Researcher: How does a binder hold a patch made of exposed hydrophobic side chains, glycines and a few charges? That is the problem posed by this thioesterase from unclassified Rhodospirillaceae, and we approach it with an 86-residue helical minibinder.

The target sequence, possibly one domain of the protein, is MTKSIETFRGGVFPWEIDIMGHMNVRHYTAKYDDATLQLFGALGLTVAYFKEQDRGMAAVQQNTTYGRELLAGDLIEIKSEILEAGERKIKFLHRMYECLGGDEASTCEITGVHIDRTLRRSTPFPAYIRDKALELSKE

The starting binder is DPERLRFAGFSKRELRQFLRQFAMELREYLRMNPRFYRRIRRALGLTDADFDGLSRKELLEVYYRYNERQYGNPSNFFRIFREFLQ

Structure prediction before any mutation:
């Protein structure tokens, strides 16, 4: 059924609109970045964790689809799910909905790699984070 | 209930807060972006004086008319704002 969690709620504002009257691609990306941080928080990958453990997450692949245009004044939400949970990486999916009509306006699939910032290479997730990611990846 | 709106996770209070925020942000954006401000004025045949002193509701109506004129398909949320700003 669903293992998705809400990772963003907001609206589309006038400064986010291009000359064609639609939300610009960069603002989809900005909202997906916010959703990613929220999803990371749910896994324990918080700002405090990254700073204290000297860790990071690096996006190594992103695939975005744009299904319908979004207009100034639209209310949106993003629901996110873990698709795959690996030792050193996670693949996750953001689905962006226009709230009034319920339409899926866009999706963003991301593969993120857990980084040791001192060594500048991938490193395994701590067990408690990996376990949480596996838990969220179940149907 | 005719006052209830089916927005995923948004209450009527949250929708009113969004409308107030939208109007406030729009007013600020117009001040900071003269090209955008002129585009709206010209599209609607308005003067600087017509824009001065607009209430929140009036500003949202102007923006709704602009979107309707320029794009033909303004957000359905603007149709709802009238119910929440009265």
């Amino acid at each position: 059924m669903t293992k998705s969690i809400e990772t963003f709620r907001g609206g589309v504002f006038p400064w986010e609109i291009d000359i064609m009257g639609h939300m610009n691609v960069r603002h989809y990306t900005a909202k997906y970045d916010d959703a990613t941080l929220q999803l990371f928080g749910a896994l324990g990958l918080t700002v405090a964790y990254f700073k204290e453990q000297d860790r990071g997450m690096a996006a190594v692949q992103q695939n975005t689809t744009y299904g319908r245009e979004l207009l100034a004044g639209d209310l949106i939400e993003i629901k996110s799910e873990i698709l795959e949970a690996g030792e050193r990486k996670i693949k996750f999916l953001h689905r962006m909905y226009e709230c009034l009509g319920g339409d899926e306006a866009s999706t963003c699939e991301i593969t993120g790699v857990h980084i040791d910032r001192t060594l500048r290479r991938s490193t395994p997730f701590p067990a408690y984070i990996r376990d949480k990611a596996l838990e969220l990846s179940k149907e | 209930d005719p006052e209830r709106l089916r927005f995923a996770g948004f209450s009527k209070r949250e929708l009113r807060q969004f409308l107030r925020q939208f109007a406030m942000e729009l007013r600020e954006y117009l001040r900071m972006n003269p090209r955008f401000y002129r585009r709206i004025r010209r599209a609607l045949g308005l003067t600087d004086a017509d824009f001065d002193g607009l209430s929140r509701k009036e500003l949202l109506e102007v923006y709704y008319r602009y979107n309707e004129r320029q794009y033909g398909n303004p957000s359905n949320f603007f149709r709802i704002f009238r119910e929440f700003l009265q």

Modeller: All the structures and binding effects here are computer predictions, with no laboratory measurement behind them. The target presents Phe13, Pro14 and Trp15, a stretch from Ala72 to Leu75, and Arg9, Cys99 and Leu100. The binder faces them mainly with helices 2 and 5 and nearby loops.

Researcher: What does Q21Y, in helix 2, do to the starting design?

Modeller: Computed binding goes down sharply. The binder's Gln21 lies against the target's Phe13, but with tyrosine there, no reliable complex emerges. The rigid ring may be too bulky for a spot that suits a flexible chain.

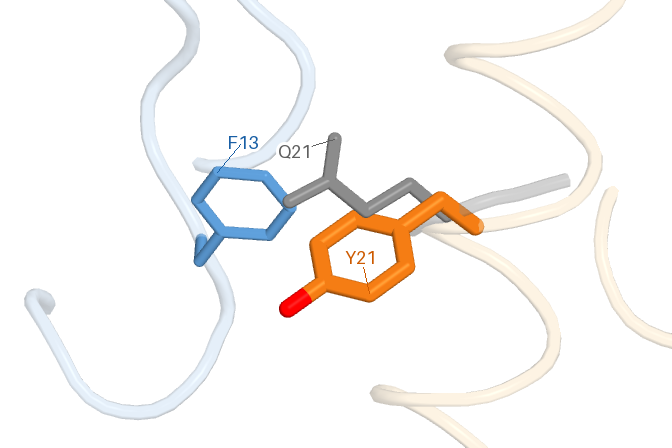
The Q21Y site beside target Phe13, with the old side chain gray, the new one orange and target residues blue. Here and below, any dashes link polar atoms that lie close in one sampled model; the text follows the consensus of the predictions, so the two can differ.

Researcher: And F18L, in the same helix?

Modeller: Again computed binding goes far down. The binder's Phe18 spans target Gly11, Phe13, Gly73 and Leu75, while the leucine variant has no dependable placement. Glycines leave backbone exposed, and a flat ring probably covers it better than a smaller, branched side chain.

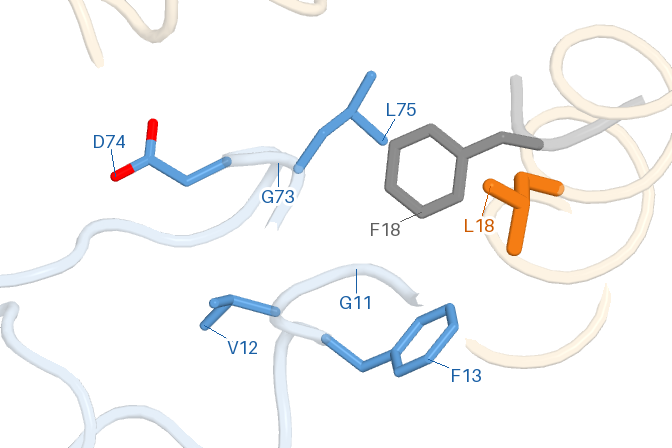
F18L near target Gly11, Phe13, Gly73 and Leu75.

Researcher: What about removing a hydroxyl with Y29F?

Modeller: Computed binding goes down. Either ring at binder position 29 rests against target Pro14 and Trp15, so the contacts don't explain the loss. The hydroxyl may suit a partly exposed position.

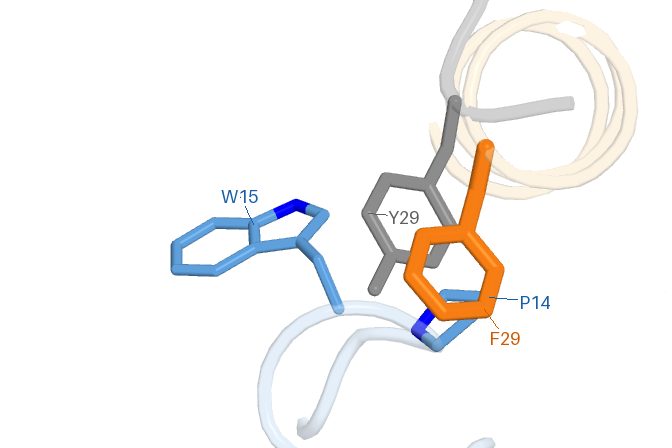
Y29F beside target Pro14 and Trp15.

Researcher: How does F10M fare, in the loop before helix 2?

Modeller: It sends computed binding steeply down. The binder's Phe10 sits against target Arg9, Leu75 and Cys99, and with methionine the docking becomes uncertain. Methionine is hydrophobic too, but presumably lacks the flat face to bridge an arginine and its nonpolar neighbours.

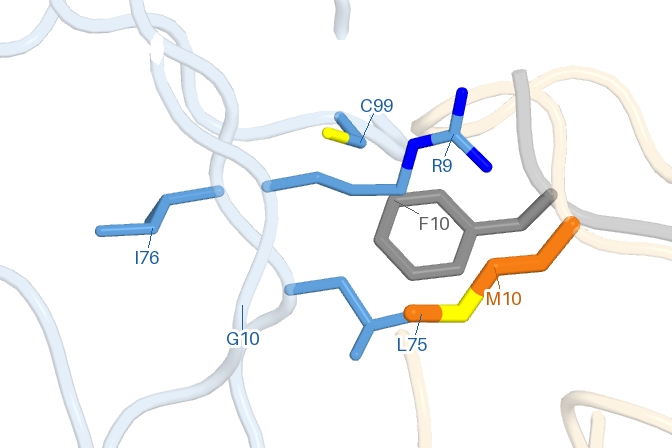
F10M near target Arg9, Leu75 and Cys99.

Researcher: Suppose it comes with two helix 2 mutations, as F10M+F18N+E25L?

Modeller: Computed binding goes down heavily, and no trustworthy arrangement appears. Two binder rings are gone, along with Glu25, which lay against target Phe13. F10M alone already causes a large drop, so the other two can't be judged separately.

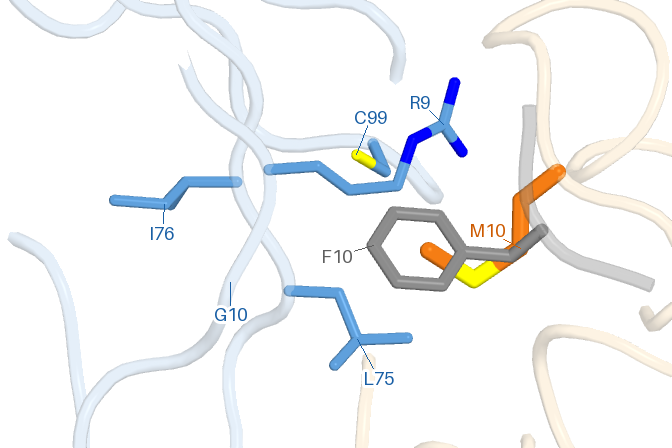
F10M, from the triple variant, near target Arg9, Leu75 and Cys99.

Researcher: What happens with N76E, in helix 5?

Modeller: Computed binding goes up, and this becomes the current lead. The contacts don't show why: the binder's Asn76 leans on target Leu100, Glu76 only grazes it, and the backbone hydrogen bond from binder Gly9 to target Arg9 disappears. Glutamate generally favors helices more than asparagine does, which might help.

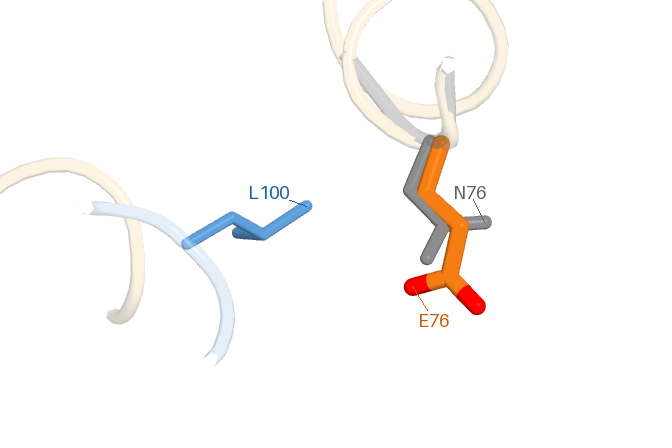
N76E beside target Leu100.

Researcher: With Glu76 in place, what does F10W do?

Modeller: Computed binding goes down. The binder's Trp10 keeps the phenylalanine's three partners and adds target Gly10. Binder Glu25 also reaches target Trp15, and binder Phe77 reaches Asp74 and Cys99. The loss is unexplained, but extra contacts evidently needn't mean a better fit.

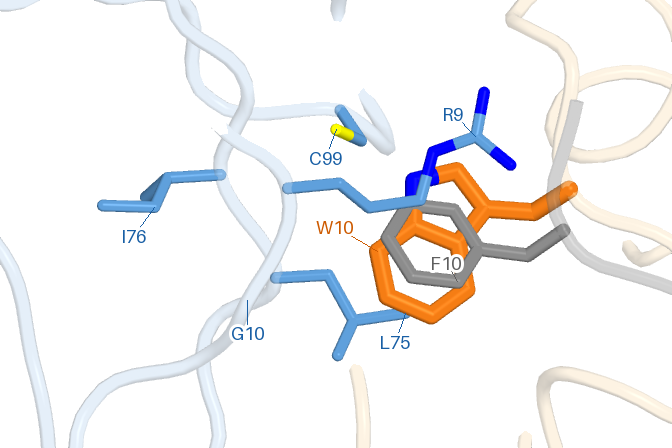
F10W near target Arg9, Gly10, Leu75 and Cys99.

Researcher: The next step is R6E+R35E+D48G+F78L. What comes of it?

Modeller: Up goes computed binding, and all four join Glu76 in the current lead. Binder positions 6, 35 and 48 have no lasting contact with the target, before or after. Phe78 touched target Ala72 and Gly73, whereas Leu78 touches only Gly73, and the binder's Gly9 regains its hydrogen bond to Arg9. A more negative surface or altered helix packing could contribute, but no single mutation can be credited.

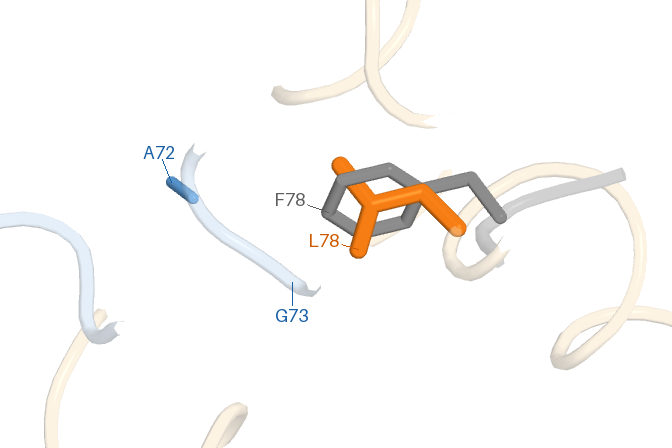
F78L beside target Ala72 and Gly73.

Researcher: And F10M+Q21Y+F22K on that lead?

Modeller: Computed binding goes a long way down, leaving no credible complex. The binder's Phe22 covers target Phe13, Pro14, Ala72 and Gly73, where burying a lysine's charge should be costly. However, the other two mutations each caused a large drop alone, so the lysine's share is unknown.

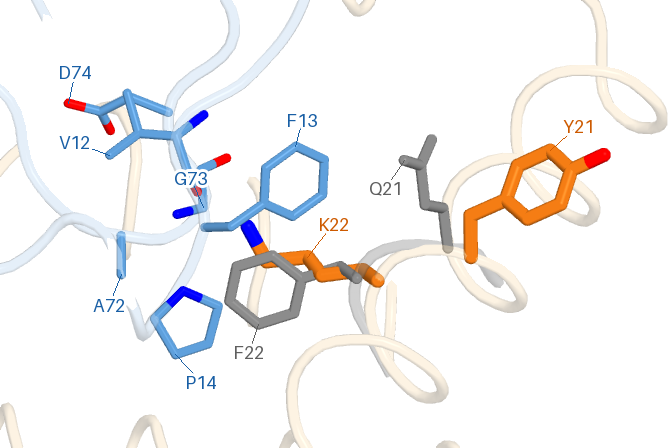
F22K and Q21Y, laid onto the earlier design's pose, near target Phe13, Pro14, Ala72 and Gly73.

Researcher: What about A8R+L26A+Y29K+F77L?

Modeller: A large loss: computed binding goes down. The binder's Ala26 no longer reaches target Pro14, and Lys29 keeps Trp15 but also loses Pro14. Arg8 gives up the alanine's contact with Cys99 and just brushes Leu100. Leu77 still meets target Gly73 and Leu75, adding a backbone hydrogen bond to Gly73, while binder Arg4 and Tyr63 lose Leu100 and Ala72 respectively. Uncovering the proline is a plausible cause, though not an isolated one.

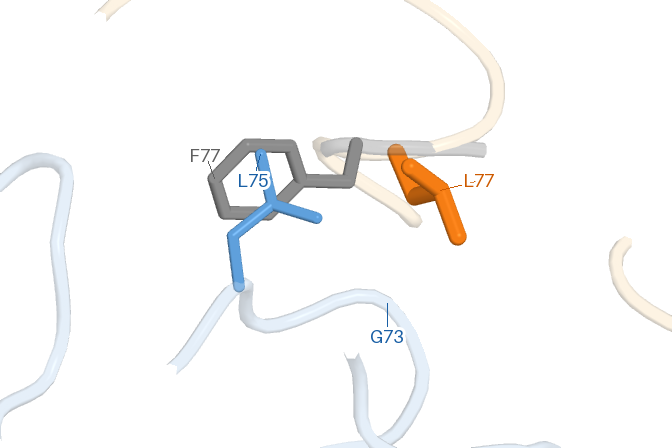
F77L beside target Gly73 and Leu75, with the old binder laid onto the new pose.

Researcher: How about G9W, in the loop after helix 1?

Modeller: Computed binding goes down. The binder's Trp9 retains the backbone hydrogen bond to target Arg9 and adds Glu77, Tyr97 and Cys99. Binder Phe7 and Phe81 pick up Leu100, while Ala8 loses Cys99. Glycine allows backbone angles that tryptophan resists, so loop strain may outweigh the added surface.

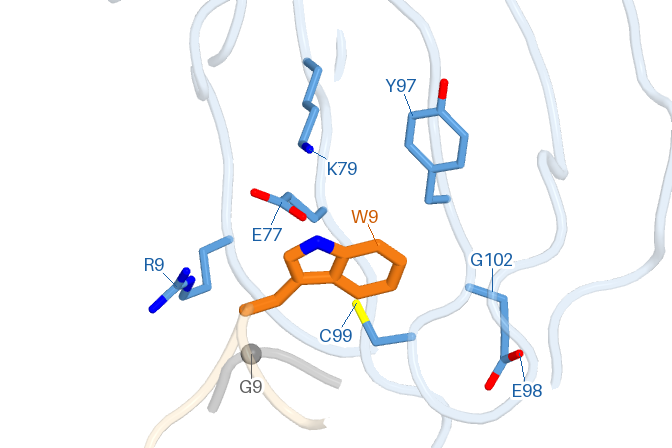
G9W near target Arg9, Glu77, Tyr97 and Cys99.

Researcher: What does L15I+Y71E+P74V do?

Modeller: It takes computed binding down. The binder's Tyr71 lies over target Met20 and Gly21, and Glu71 holds neither. Ile15 loses a faint contact with target Leu75, and Val74 skims Leu71 as the proline did. Elsewhere binder Tyr29 loses Pro14 and Arg4 loses Leu100, although Phe7 gains Leu100 and Ser75 bonds to Gly73's backbone. Replacing a ring with a charge beside methionine is a likely contributor, but isn't separated from the rest.

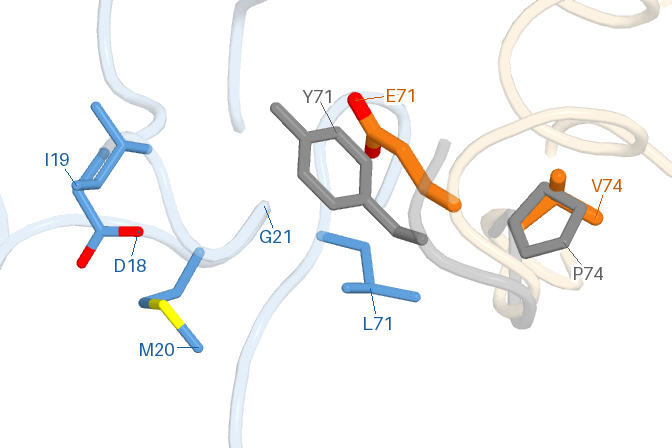
Y71E and P74V near target Met20, Gly21 and Leu71.

Researcher: And R4K+N73D+F77Q?

Modeller: Here too computed binding goes down. The binder's Gln77 touches target Asp74, Leu75 and Leu100, and hydrogen-bonds to Glu98 and Leu75's backbone. But binder positions 75, 77 and 78 stop resting against target Gly73, and Lys4 loses the arginine's contact with Leu100. Asp73 remains marginal beside Leu71, and binder Phe7 gains Cys99. The new hydrogen bonds may not repay the lost packing and the water they displace.

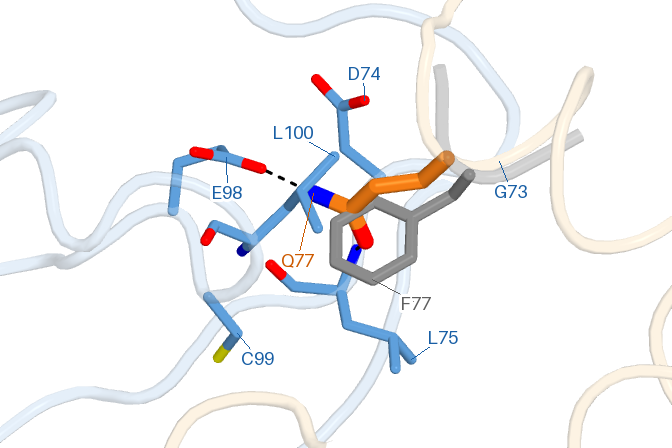
F77Q near target Gly73, Asp74, Leu75, Glu98 and Leu100.

Researcher: What follows from K57R, in helix 4?

Modeller: Computed binding is essentially unchanged, so the current lead stands. Neither side chain engages the target, and the charge is preserved. The binder's Arg4 loses target Leu100 here too, suggesting that this contact alone matters little.

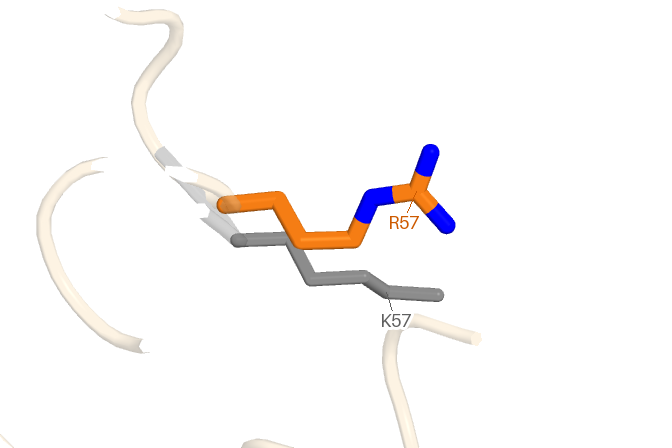
K57R, with no target residue close enough to be drawn.

Researcher: How does F10W+N67Q+F77V turn out?

Modeller: Computed binding goes up, and the current lead takes all three. The binder's Trp10 again adds target Gly10 to Arg9, Leu75 and Cys99. Gln67 hydrogen-bonds to the backbone of target Ala72, which the shorter asparagine didn't reach. Val77 keeps Leu75 and trades Gly73 for Leu100.

F10W alone was a loss on an earlier lead, so context seems to matter. Positions 10 and 77 share Leu75, and a smaller residue at 77 may make room for tryptophan. Alternatively, the new hydrogen bond may supply the gain.

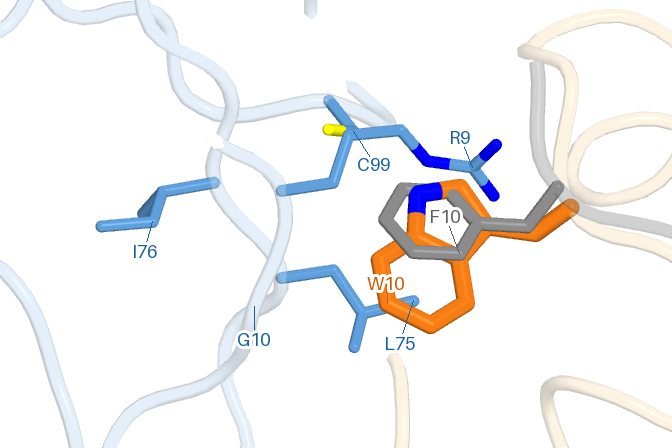
F10W, from the combined variant, near target Arg9, Gly10, Leu75 and Cys99.

Researcher: And L5F+F22Y+E76S?

Modeller: Computed binding goes down drastically, and the binder has no convincing placement. In the current lead, Leu5 and Glu76 both touch target Leu100, while Phe22 covers Phe13, Pro14, Ala72 and Gly73. A hydroxyl buried there without a partner could be costly, but either of the other mutations could also be responsible.

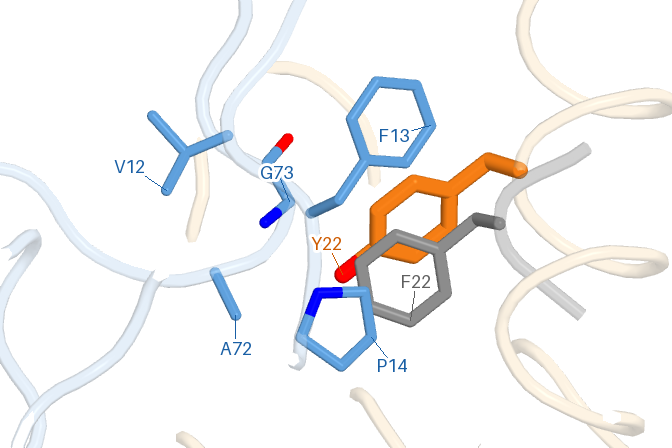
F22Y near target Phe13, Pro14, Ala72 and Gly73.

Researcher: Which design comes out best overall?

Modeller: The one carrying R6E+F10W+R35E+D48G+N67Q+N76E+F77V+F78L. Its computed binding is far above the starting design's, and its interface is predicted with confidence.

Its sequence is DPERLEFAGWSKRELRQFLRQFAMELREYLRMNPEFYRRIRRALGLTGADFDGLSRKELLEVYYRYQERQYGNPSEVLRIFREFLQ

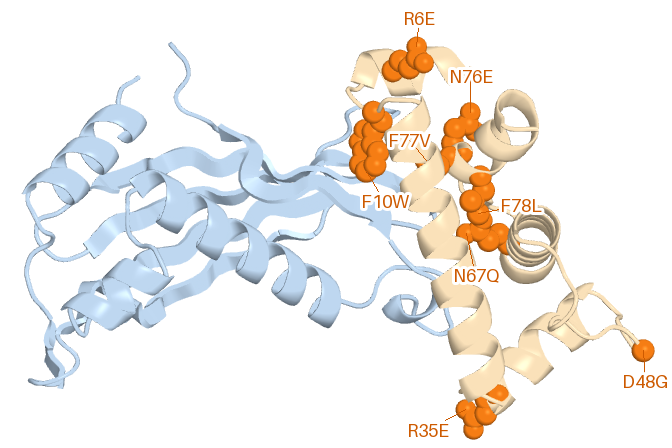
The final complex, with the target pale blue, the binder pale orange and side chains that differ from the start as orange spheres.

Researcher: So what does this target want from a binder?

Modeller: The predictions favor flat aromatic faces over its glycine-rich, hydrophobic surface. Binder Phe18 covers target Gly11, Phe13, Gly73 and Leu75. Position 10 needs a ring against Arg9, Leu75 and Cys99, with tryptophan favored only alongside Gln67 and Val77. Binder Phe22, Leu26 and Tyr63 surround target Pro14, and Tyr71 covers Met20, though support for these comes only from contacts or combined mutations.

Around that core, the predictions prefer binder Gly9 in the loop, Gln21 beside target Phe13, Tyr29 against Pro14 and Trp15, and Glu76 in helix 5. The best design also has a salt bridge from binder Glu14 to target Arg9, a hydrogen bond from Gln67 to Ala72's backbone, and Leu5, Val77 and Ile80 around target Leu100.

They argue against replacing the rings at 10 and 18 with aliphatic chains, adding bulk at 9 or 21, and removing Tyr29's hydroxyl. More tentatively, they disfavor polar or charged replacements at 22, 71 and 77. Added contacts alone are a poor guide to computed binding at this site.